The target was a DUF1877 domain-containing protein from Mycobacteriales. Its binding site combined helices bearing aromatic and charged side chains with a long loop and a neighbouring strand.

Target sequence: MGIRYYAYPLHAADVPLAEGDPRQFVSADPLADAWGLDPGRPKPRMLYLDKAWRPLQLLFAEAATGEDPPISAQLVAGRVWQSGQGWWEPHISVLPPEQVAAIARDIVRFGPVDQATAERIDRLGPSADYVNDYLVRAQEFTAEIARDGLGLVYMIG

The binder was a nanobody (VHH) of 123 residues that began as: ELQLVESGGGLVQAGGSLTVSCAASGFTSSIDVMGWSRQAPGKERELVAAINKYGSLYYADTVKGRFTISRDNAKNTLYLQMNSLKPEDTAMYYCAATVDPSRSSSGSNKNYWGQGTQVTVSG

Structure prediction before any mutation:
């Protein structure tokens, strides 16, 4: 099925609880949320990046100054292929509102990438349209929740 | 306005195969996810299979391994190949699509539905 990215808004008051138990703030079925076609299950407010979290990681890493990645890299930080020894464990992280606001300001400087760049940043060679679509979704989502003074919890898994 | 028209439903024997199709017209370039839901008499409608514009797939556990969803972007047509059909698969099958502006990921998700095509599996 592939490893996908899901993010949900987080009220500032919930940040300490989420840092202690982040799974409580992620839906029981994030993929069903992302598809939004379940008539009995309204689509919640969320960011879904599909498998684009990996090319976005690489795009942001390419923009690093020395060892310092851009703040935007915090949106998609994580490693899931190396978690656990049997089944992988999802990566879950909490970003408080001030981090989301910083990401929202930084992420707008990225893109659009062309096809050569898209292929260079990911050896799997995703299309530029694919990378740019999810980059724009990330830009719009972080701007939206930053305006509302919200943090987020994200899961790669 | 996006319009979805299903076709290909019918009567089939248990164990048989059937393909249903959904032709999309209108604002097709803004379609993000297309999928099939079904509703059996007296039951709630359930999502059966879905595919996004980049080919990522979903199947309900009840159909996994038997049904295949595919999308022909050149024809704006969605297909559901149903193999090893069971009487429990009898339902009205509805084509559905979500249309962006899902970029904000708010509750503003817009869904479009076809009128359905009946699949009846006799055992």
């Amino acid at each position: 099925m592939g490893i996908r990215y899901y993010a949900y808004p987080l009220h500032a008051a919930d940040v300490p609880l989420a840092e202690g138990d982040p799974r409580q703030f992620v839906s029981a079925d994030p993929l069903a949320d992302a598809w939004g076609l379940d008539p009995g299950r309204p689509k919640p407010r969320m960011l879904y990046l599909d498998k684009a979290w990996r090319p976005l990681q690489l795009l942001f890493a390419e923009a690093a100054t020395g060892e310092d990645p851009p703040i935007s890299a915090q949106l998609v930080a994580g490693r899931v292929w190396q978690s656990g020894q049997g089944w992988w464990e999802p990566h879950i992280s909490v970003l408080p509102p001030e981090q989301v606001a910083a990401i929202a300001r930084d992420i707008v400087r990225f893109g659009p990438v062309d096809q050569a760049t898209a292929e260079r940043i990911d050896r799997l060679g995703p299309s530029a349209d694919y990378v740019n679509d999810y980059l724009v979704r990330a830009q719009e989502f972080t701007a939206e929740i930053a305006r509302d003074g919200l943090g987020l919890v994200y899961m790669i898994g | 306005e996006l319009q979805l028209v299903e076709s290909g439903g019918g009567l089939v024997q248990a164990g048989g195969s059937l393909t249903v199709s959904c032709a999309a017209s209108g604002f097709t370039s803004s379609i993000d996810v297309m999928g099939w839901s079904r509703q059996a008499p007296g039951k709630e409608r359930e999502l059966v299979a879905a595919i996004n514009k980049y080919g990522s797939l979903y199947y309900a556990d009840t159909v996994k391994g038997r049904f295949t969803i595919s999308r022909d972007n050149a024809k704006n047509t969605l297909y559901l190949q149903m193999n090893s059909l069971k009487p429990e698969d009898t339902a009205m099958y509805y084509c559905a699509a979500t249309v962006d502006p899902s970029r904000s990921s708010s509750g503003s998700n817009k869904n479009y539905w076809g009128q359905g095509t009946q699949v009846t599996v006799s055992g």

Numbering is sequential along each chain and follows no antibody scheme. All structures and binding outcomes came from computer modelling of the interface, and none was measured.

Round 1 applied p.Ser105Ala/p.Asn111Leu to CDR3, where Ser105 had no lasting contact and Asn111 hydrogen-bonded to the backbone of target Gly36. Compared with the start, which served as the working design, the variant showed about the same predicted affinity and was not kept. Ala105 stayed free, while Leu111 rested against target Leu37, perhaps offsetting the lost bond with nonpolar contact.

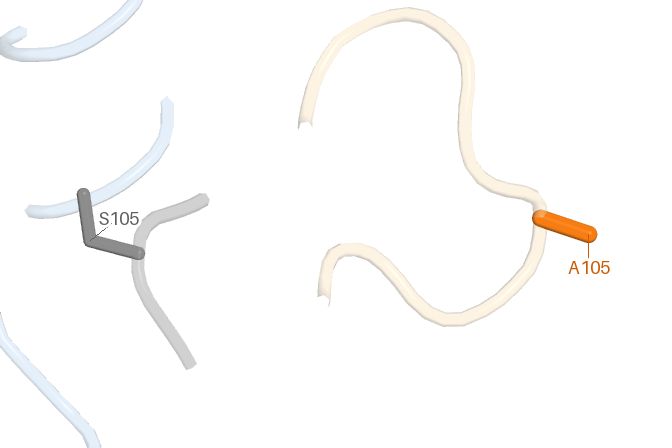
The p.Ser105Ala site, with the old binder overlaid on the new pose, shows the old side chain gray and the new orange; target residues, blue elsewhere, were too distant to draw. Each close-up shows one of several predicted models, with close polar atoms joined by dashes; the text follows the consensus of the predictions, so the two can differ.

Round 2 tried p.Gly35Ile/p.Ser56Lys. Gly35 in CDR1 grazed target Leu37, and Ser56 in CDR2 hydrogen-bonded to target Asp50. In summary, the prediction was a setback. The model could not place the binder reliably, and although either larger side chain may have caused crowding, neither could be singled out.

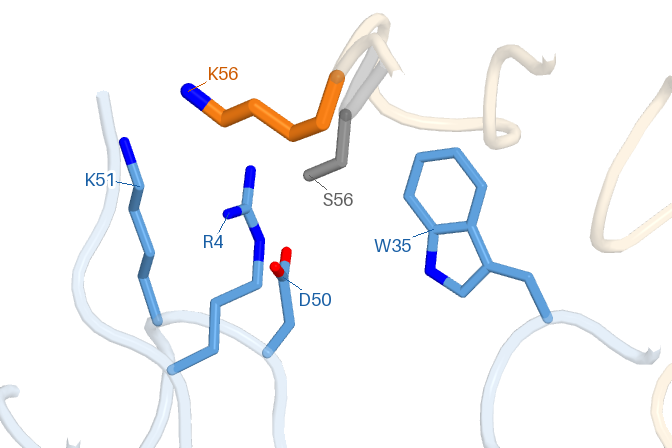
The p.Ser56Lys replacement is shown with target Arg4, Trp35, Asp50 and Lys51.

Round 3 made p.Thr98Ile in CDR3, where threonine lay against target Leu37. Against the working design, it likely tied on predicted binding. Isoleucine touched both Gly36 and Leu37 of the target, but the added nonpolar contact apparently offered little, and threonine stayed.

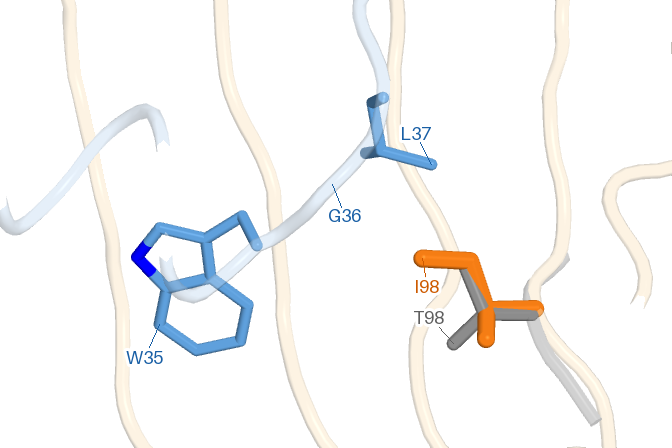
The p.Thr98Ile replacement is shown with target Trp35, Gly36 and Leu37.

Round 4 tested p.Leu57Thr at a CDR2 residue that only brushed target Met1, Arg4 and Trp35. It was predicted to leave binding essentially unchanged and was not adopted. Thr57 made no persistent contact, and neighbouring Ser56 lost its hydrogen bond to target Asp50, which suggested some tolerance at this edge of the interface.

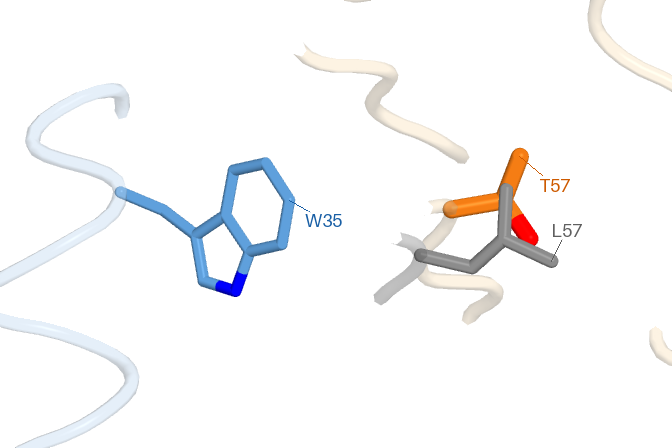
The p.Leu57Thr replacement is shown beside target Trp35.

Round 5 introduced p.Tyr54Asn in CDR2. The tyrosine sat against target Tyr130, Asp133 and Tyr134 and hydrogen-bonded to that aspartate. The model indicated impaired binding. No dependable arrangement of the complex emerged, plausibly because a small polar amide could not cover this aromatic stretch of helix.

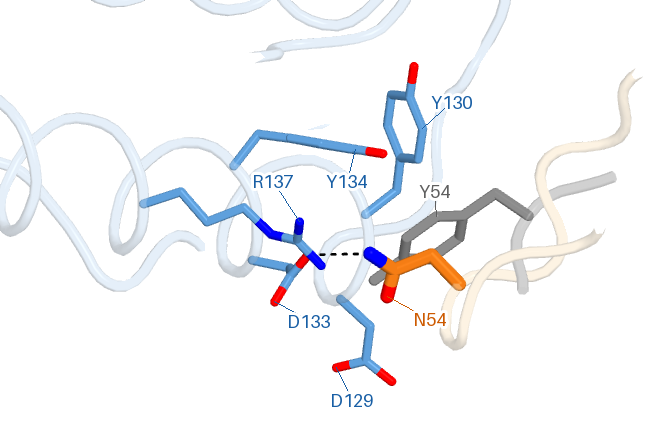
The p.Tyr54Asn replacement is shown with target Tyr130, Asp133, Tyr134 and Arg137.

Round 6 tried p.Tyr54Ile/p.Asn109Gly, changing the same helix-facing tyrosine along with a CDR3 asparagine that leaned on target Lys43. With both in place, the binder was predicted to far outperform the working design, and it took over that role. The binder shifted, with Ile54 contacting target Tyr130, Asp133, Tyr134 and Arg137, and Gly109 forming a hydrogen bond between its own backbone and that of target Lys43.

Binder Ser56 also settled against target Asp50 and gained a hydrogen bond to target Tyr134. In exchange, binder Lys53 lost its salt bridge to target Asp133, and framework Arg45 left target Pro39. A compact hydrophobe may have fitted the helix better, and glycine may have let the backbones approach, but their shares of the gain were not separated.

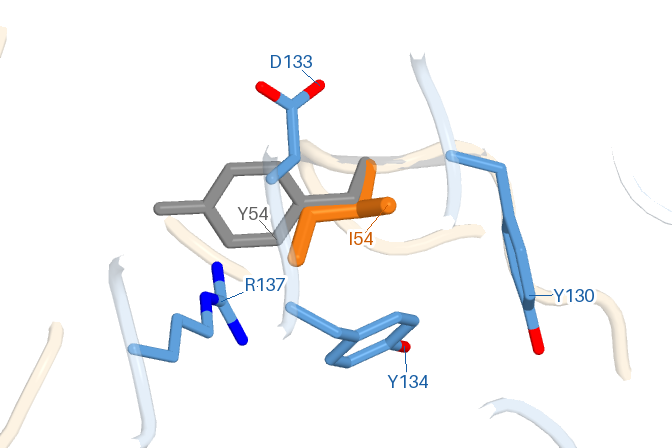
The p.Tyr54Ile replacement is shown with target Tyr130, Asp133, Tyr134 and Arg137, the old binder overlaid on the new pose.

Round 7 brought p.Asp32Tyr/p.Tyr58Ile. Asp32 in CDR1 formed a salt bridge with target Arg137, and Tyr58 in CDR2 lay against target Trp35. Compared with the working design, the variant showed a large loss of predicted affinity. Its position on the target was uncertain. Removing the charge pair, the aromatic contact or both could have been responsible.

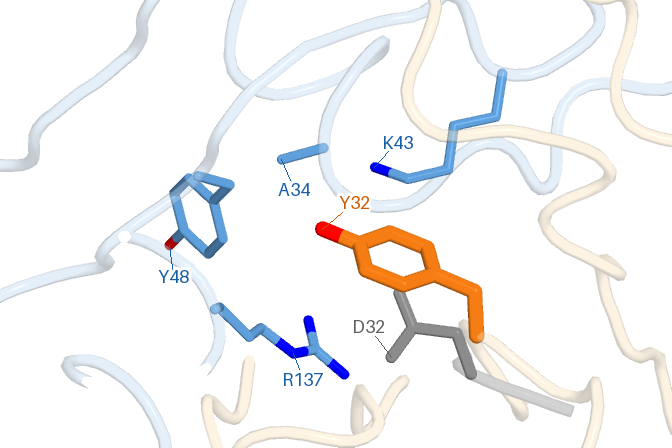
The p.Asp32Tyr replacement is shown with target Ala34, Lys43, Tyr48 and Arg137, the variant overlaid on the earlier pose.

Round 8 made p.Met34Ile in CDR1, where methionine only skimmed target Leu37. The computed result was a major setback. Isoleucine skimmed the same residue. Elsewhere, binder Ile54 lost target Tyr130, while binder Arg45, Leu47 and Ser56 gained packing against target Pro39, Trp35 and Tyr134, respectively. These contacts did not explain so large a loss. This position usually points into the nanobody core, so a branched side chain may have disturbed the support for the loops.

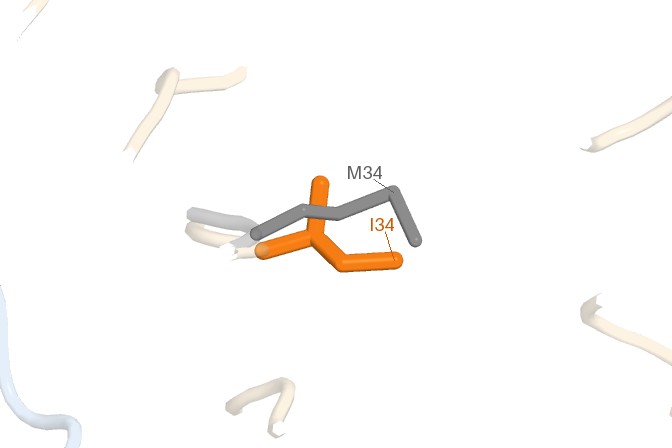
The p.Met34Ile replacement is shown with no target residue near enough to draw.

Round 9 tested p.Ser56Phe in CDR2. The serine nestled against target Asp50 and hydrogen-bonded to both it and target Tyr134. Against the working design, the variant likely lost heavily on modelled binding. It could not be positioned with confidence. Phenylalanine cannot make those bonds and was probably too bulky, a reading consistent with the earlier pair that put lysine here.

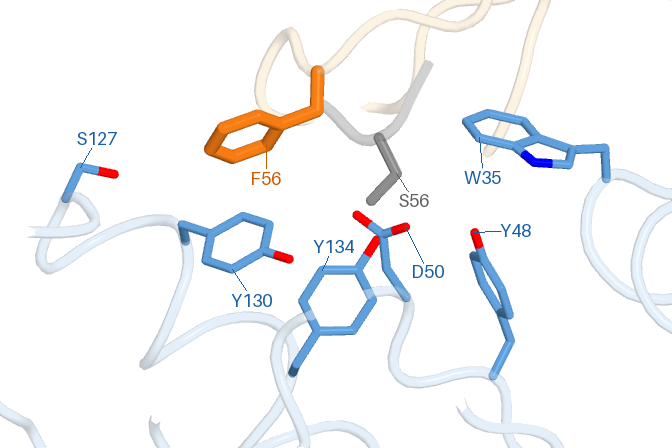
The p.Ser56Phe replacement is shown with target Trp35, Tyr48, Asp50, Tyr130 and Tyr134.

Round 10 combined p.Tyr58Leu/p.Ser108Asp. Tyr58 rested on target Trp35, while Ser108 in CDR3 had only glancing contact with target Lys43. The pair was predicted to make a poorer binder. Leu58 still met the tryptophan, and Asp108 found no stable partner. Binder Pro101 gained contact with target Arg45, but binder Ile54 lost target Tyr130. Leucine may have been an incomplete substitute for the aromatic ring, though the new charge could also have mattered.

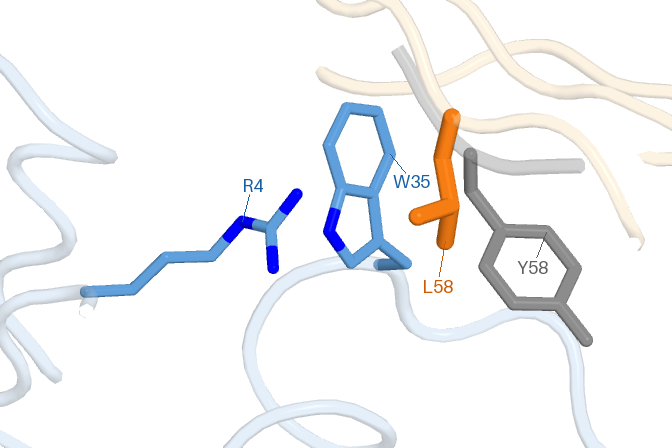
The p.Tyr58Leu replacement is shown with target Arg4 and Trp35.

Round 11 applied p.Val33Ile/p.Tyr58Asn to two residues touching target Trp35, with Val33 of CDR1 also reaching target Leu37. The model returned weaker binding. Both new residues kept those partners, and binder Arg45, Ser56 and Trp113 added contacts with target Pro39, Trp35 and Leu37, respectively, so the contacts gave no clear explanation. Every pair that removed Tyr58 had fared worse, hinting that its ring mattered, although none isolated it.

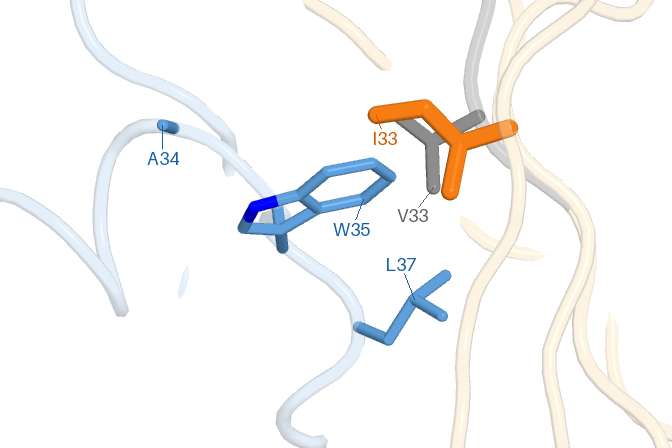
The p.Val33Ile replacement is shown with target Ala34, Trp35 and Leu37.

Round 12 tried p.Asn111Gln at the CDR3 asparagine that hydrogen-bonded to the backbone of target Gly36. With glutamine in place, the binder outperformed the working design in the prediction and was carried forward. Gln111 bonded to the backbone of target Gly36, Asp38 and Arg41, and binder Pro101 gained contact with target Pro44. The extra methylene probably let the amide reach further into the loop, making bonds unavailable to the leucine of round 1.

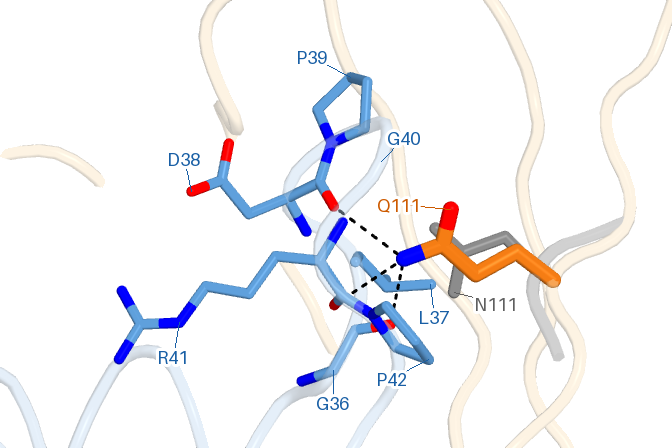
The p.Asn111Gln replacement is shown with the target loop from Gly36 to Pro42.

Round 13 made p.Asp100Leu/p.Ser108Pro in CDR3. Asp100 had no consistent partner, and Ser108 lightly touched target Pro42 and Lys43. Compared with the working design, the variant showed a gain in predicted affinity, and both replacements were kept. Leu100 lay against target Lys43 and Pro108 against target Pro44.

Binder Thr98 traded its contact with target Leu37 for one with Lys43 and gained hydrogen bonds to the backbone of target Trp35 and Gly36, while binder Pro101 left target Lys43 and Pro44. Leucine may have suited the lysine's aliphatic stem, and proline may have stiffened CDR3, but neither was tested alone.

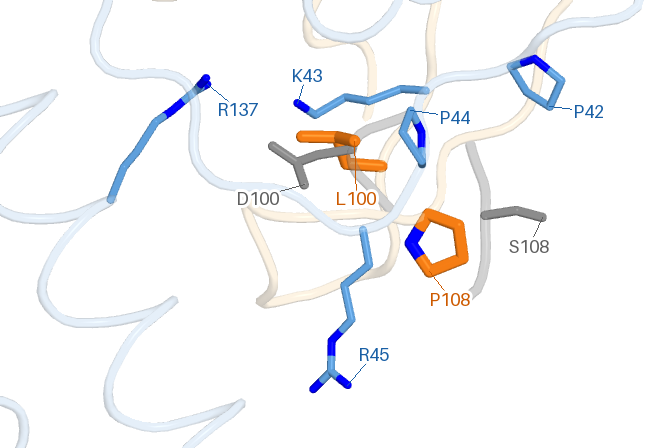
The p.Asp100Leu/p.Ser108Pro pair is shown with target Pro42, Lys43, Pro44, Arg45 and Arg137.

Round 14 introduced p.Gly109Trp where the CDR3 backbone hydrogen-bonded to the backbone of target Lys43. The prediction amounted to a severe setback. Tryptophan pressed against the lysine, but the bond disappeared. Binder Thr98 lost its bond to target Gly36 and its contact with Lys43, resting on Gly36 and Leu37 instead, and framework Leu47 lost target Trp35. The bulky ring probably held the backbones apart.

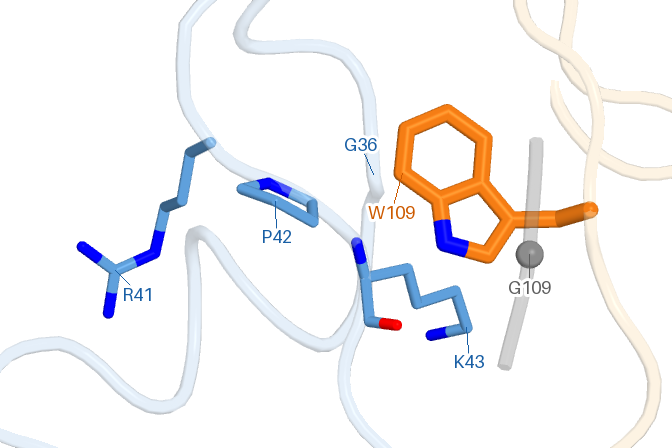
The p.Gly109Trp replacement is shown with target Gly36, Arg41, Pro42 and Lys43.

Round 15 tested p.Ala50Met/p.Ser105Asp. Ala50 in CDR2 abutted target Trp35, and Ser105 in CDR3 by now touched target Arg137 and hydrogen-bonded to target Glu140. Against the working design, the pair likely lost by a wide margin on predicted binding. No trustworthy placement was obtained. Methionine may have crowded the tryptophan, aspartate may have been repelled by the glutamate, or both.

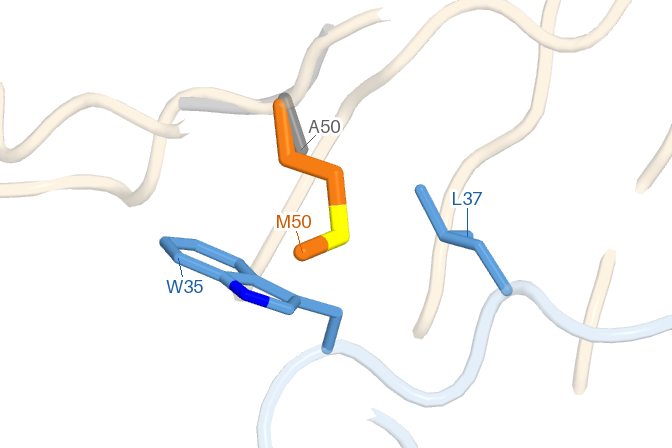
The p.Ala50Met replacement is shown with target Trp35 and Leu37, the variant overlaid on the earlier pose.

Round 16 made p.Ile54His in CDR2, where isoleucine spanned target Tyr130, Asp133, Tyr134 and Arg137. It was predicted to leave a much poorer binder. Histidine kept the tyrosines and hydrogen-bonded to the aspartate but lost the arginine, which now lay near the like charge of binder Lys53. Binder Ser56 lost its packing with target Asp50 and its bond to target Tyr134, and framework Leu47 left target Trp35. Taken with the tyrosine and asparagine variants, this suggested that nonpolar fit mattered more here than a hydrogen bond.

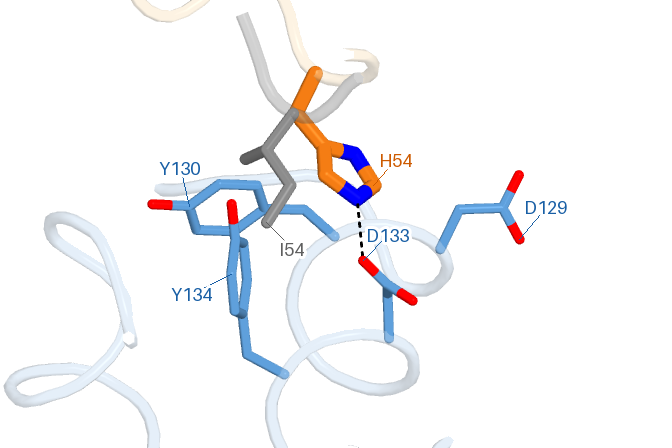
The p.Ile54His replacement is shown with target Asp129, Tyr130, Asp133 and Tyr134, the old binder overlaid on the new pose.

Round 17 tried p.Ser106Thr in CDR3. The serine shared a backbone hydrogen bond with target Met46, touched target Phe141 and hydrogen-bonded to target Glu144. With threonine in place, the binder roughly matched the working design in predicted binding, and serine was retained. All those contacts persisted, presumably because the hydroxyl was preserved and the extra methyl found room.

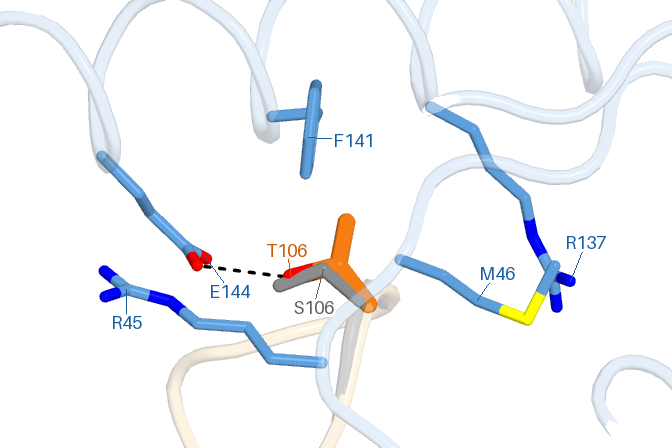
The p.Ser106Thr replacement is shown with target Arg45, Met46, Arg137, Phe141 and Glu144.

The best design overall came from round 13, carried p.Tyr54Ile/p.Asp100Leu/p.Ser108Pro/p.Asn109Gly/p.Asn111Gln, and was predicted to bind far better than the start, with a confidently modelled interface.

Its sequence was: ELQLVESGGGLVQAGGSLTVSCAASGFTSSIDVMGWSRQAPGKERELVAAINKIGSLYYADTVKGRFTISRDNAKNTLYLQMNSLKPEDTAMYYCAATVLPSRSSSGPGKQYWGQGTQVTVSG

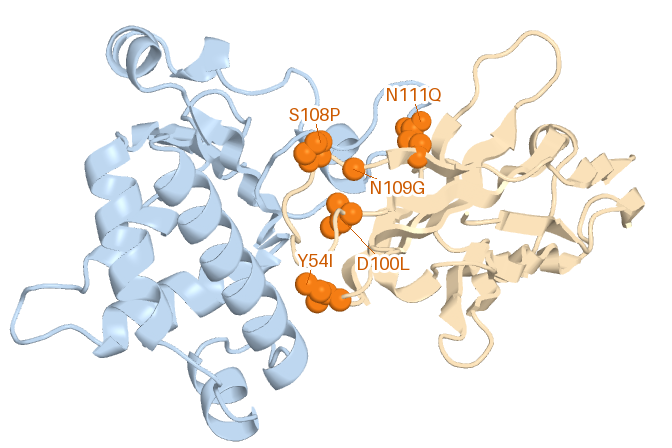
The whole final complex is shown with the target pale blue, the binder pale orange and the side chains that differ from the start as orange spheres.

The predictions favored a binder that surrounded target Trp35 and Leu37 with Val33, Leu47, Ala50 and Tyr58, with framework Trp113 extending the cover to target Pro39. Along the target helix from Tyr130 to Glu144, they favored a compact hydrophobe at binder position 54 and a small hydrogen-bonding residue at 56, and accepted either serine or threonine at 106. Binder Asp32 paired with target Arg137, while binder Ser104 and Ser105 bonded to the helix's glutamates. Against the target loop from Gly36 to Pro44, they favored glycine at binder position 109 for close backbone approach, glutamine's longer amide at 111, and Leu100 together with Pro108.

The predictions disfavored bulky rings at binder positions 56 and 109, asparagine or histidine at 54, and isoleucine in place of Met34. Paired replacements also cautioned, less conclusively, against removing binder Asp32 or Tyr58, enlarging Gly35 or Ala50, or placing an acid at 105 or 108.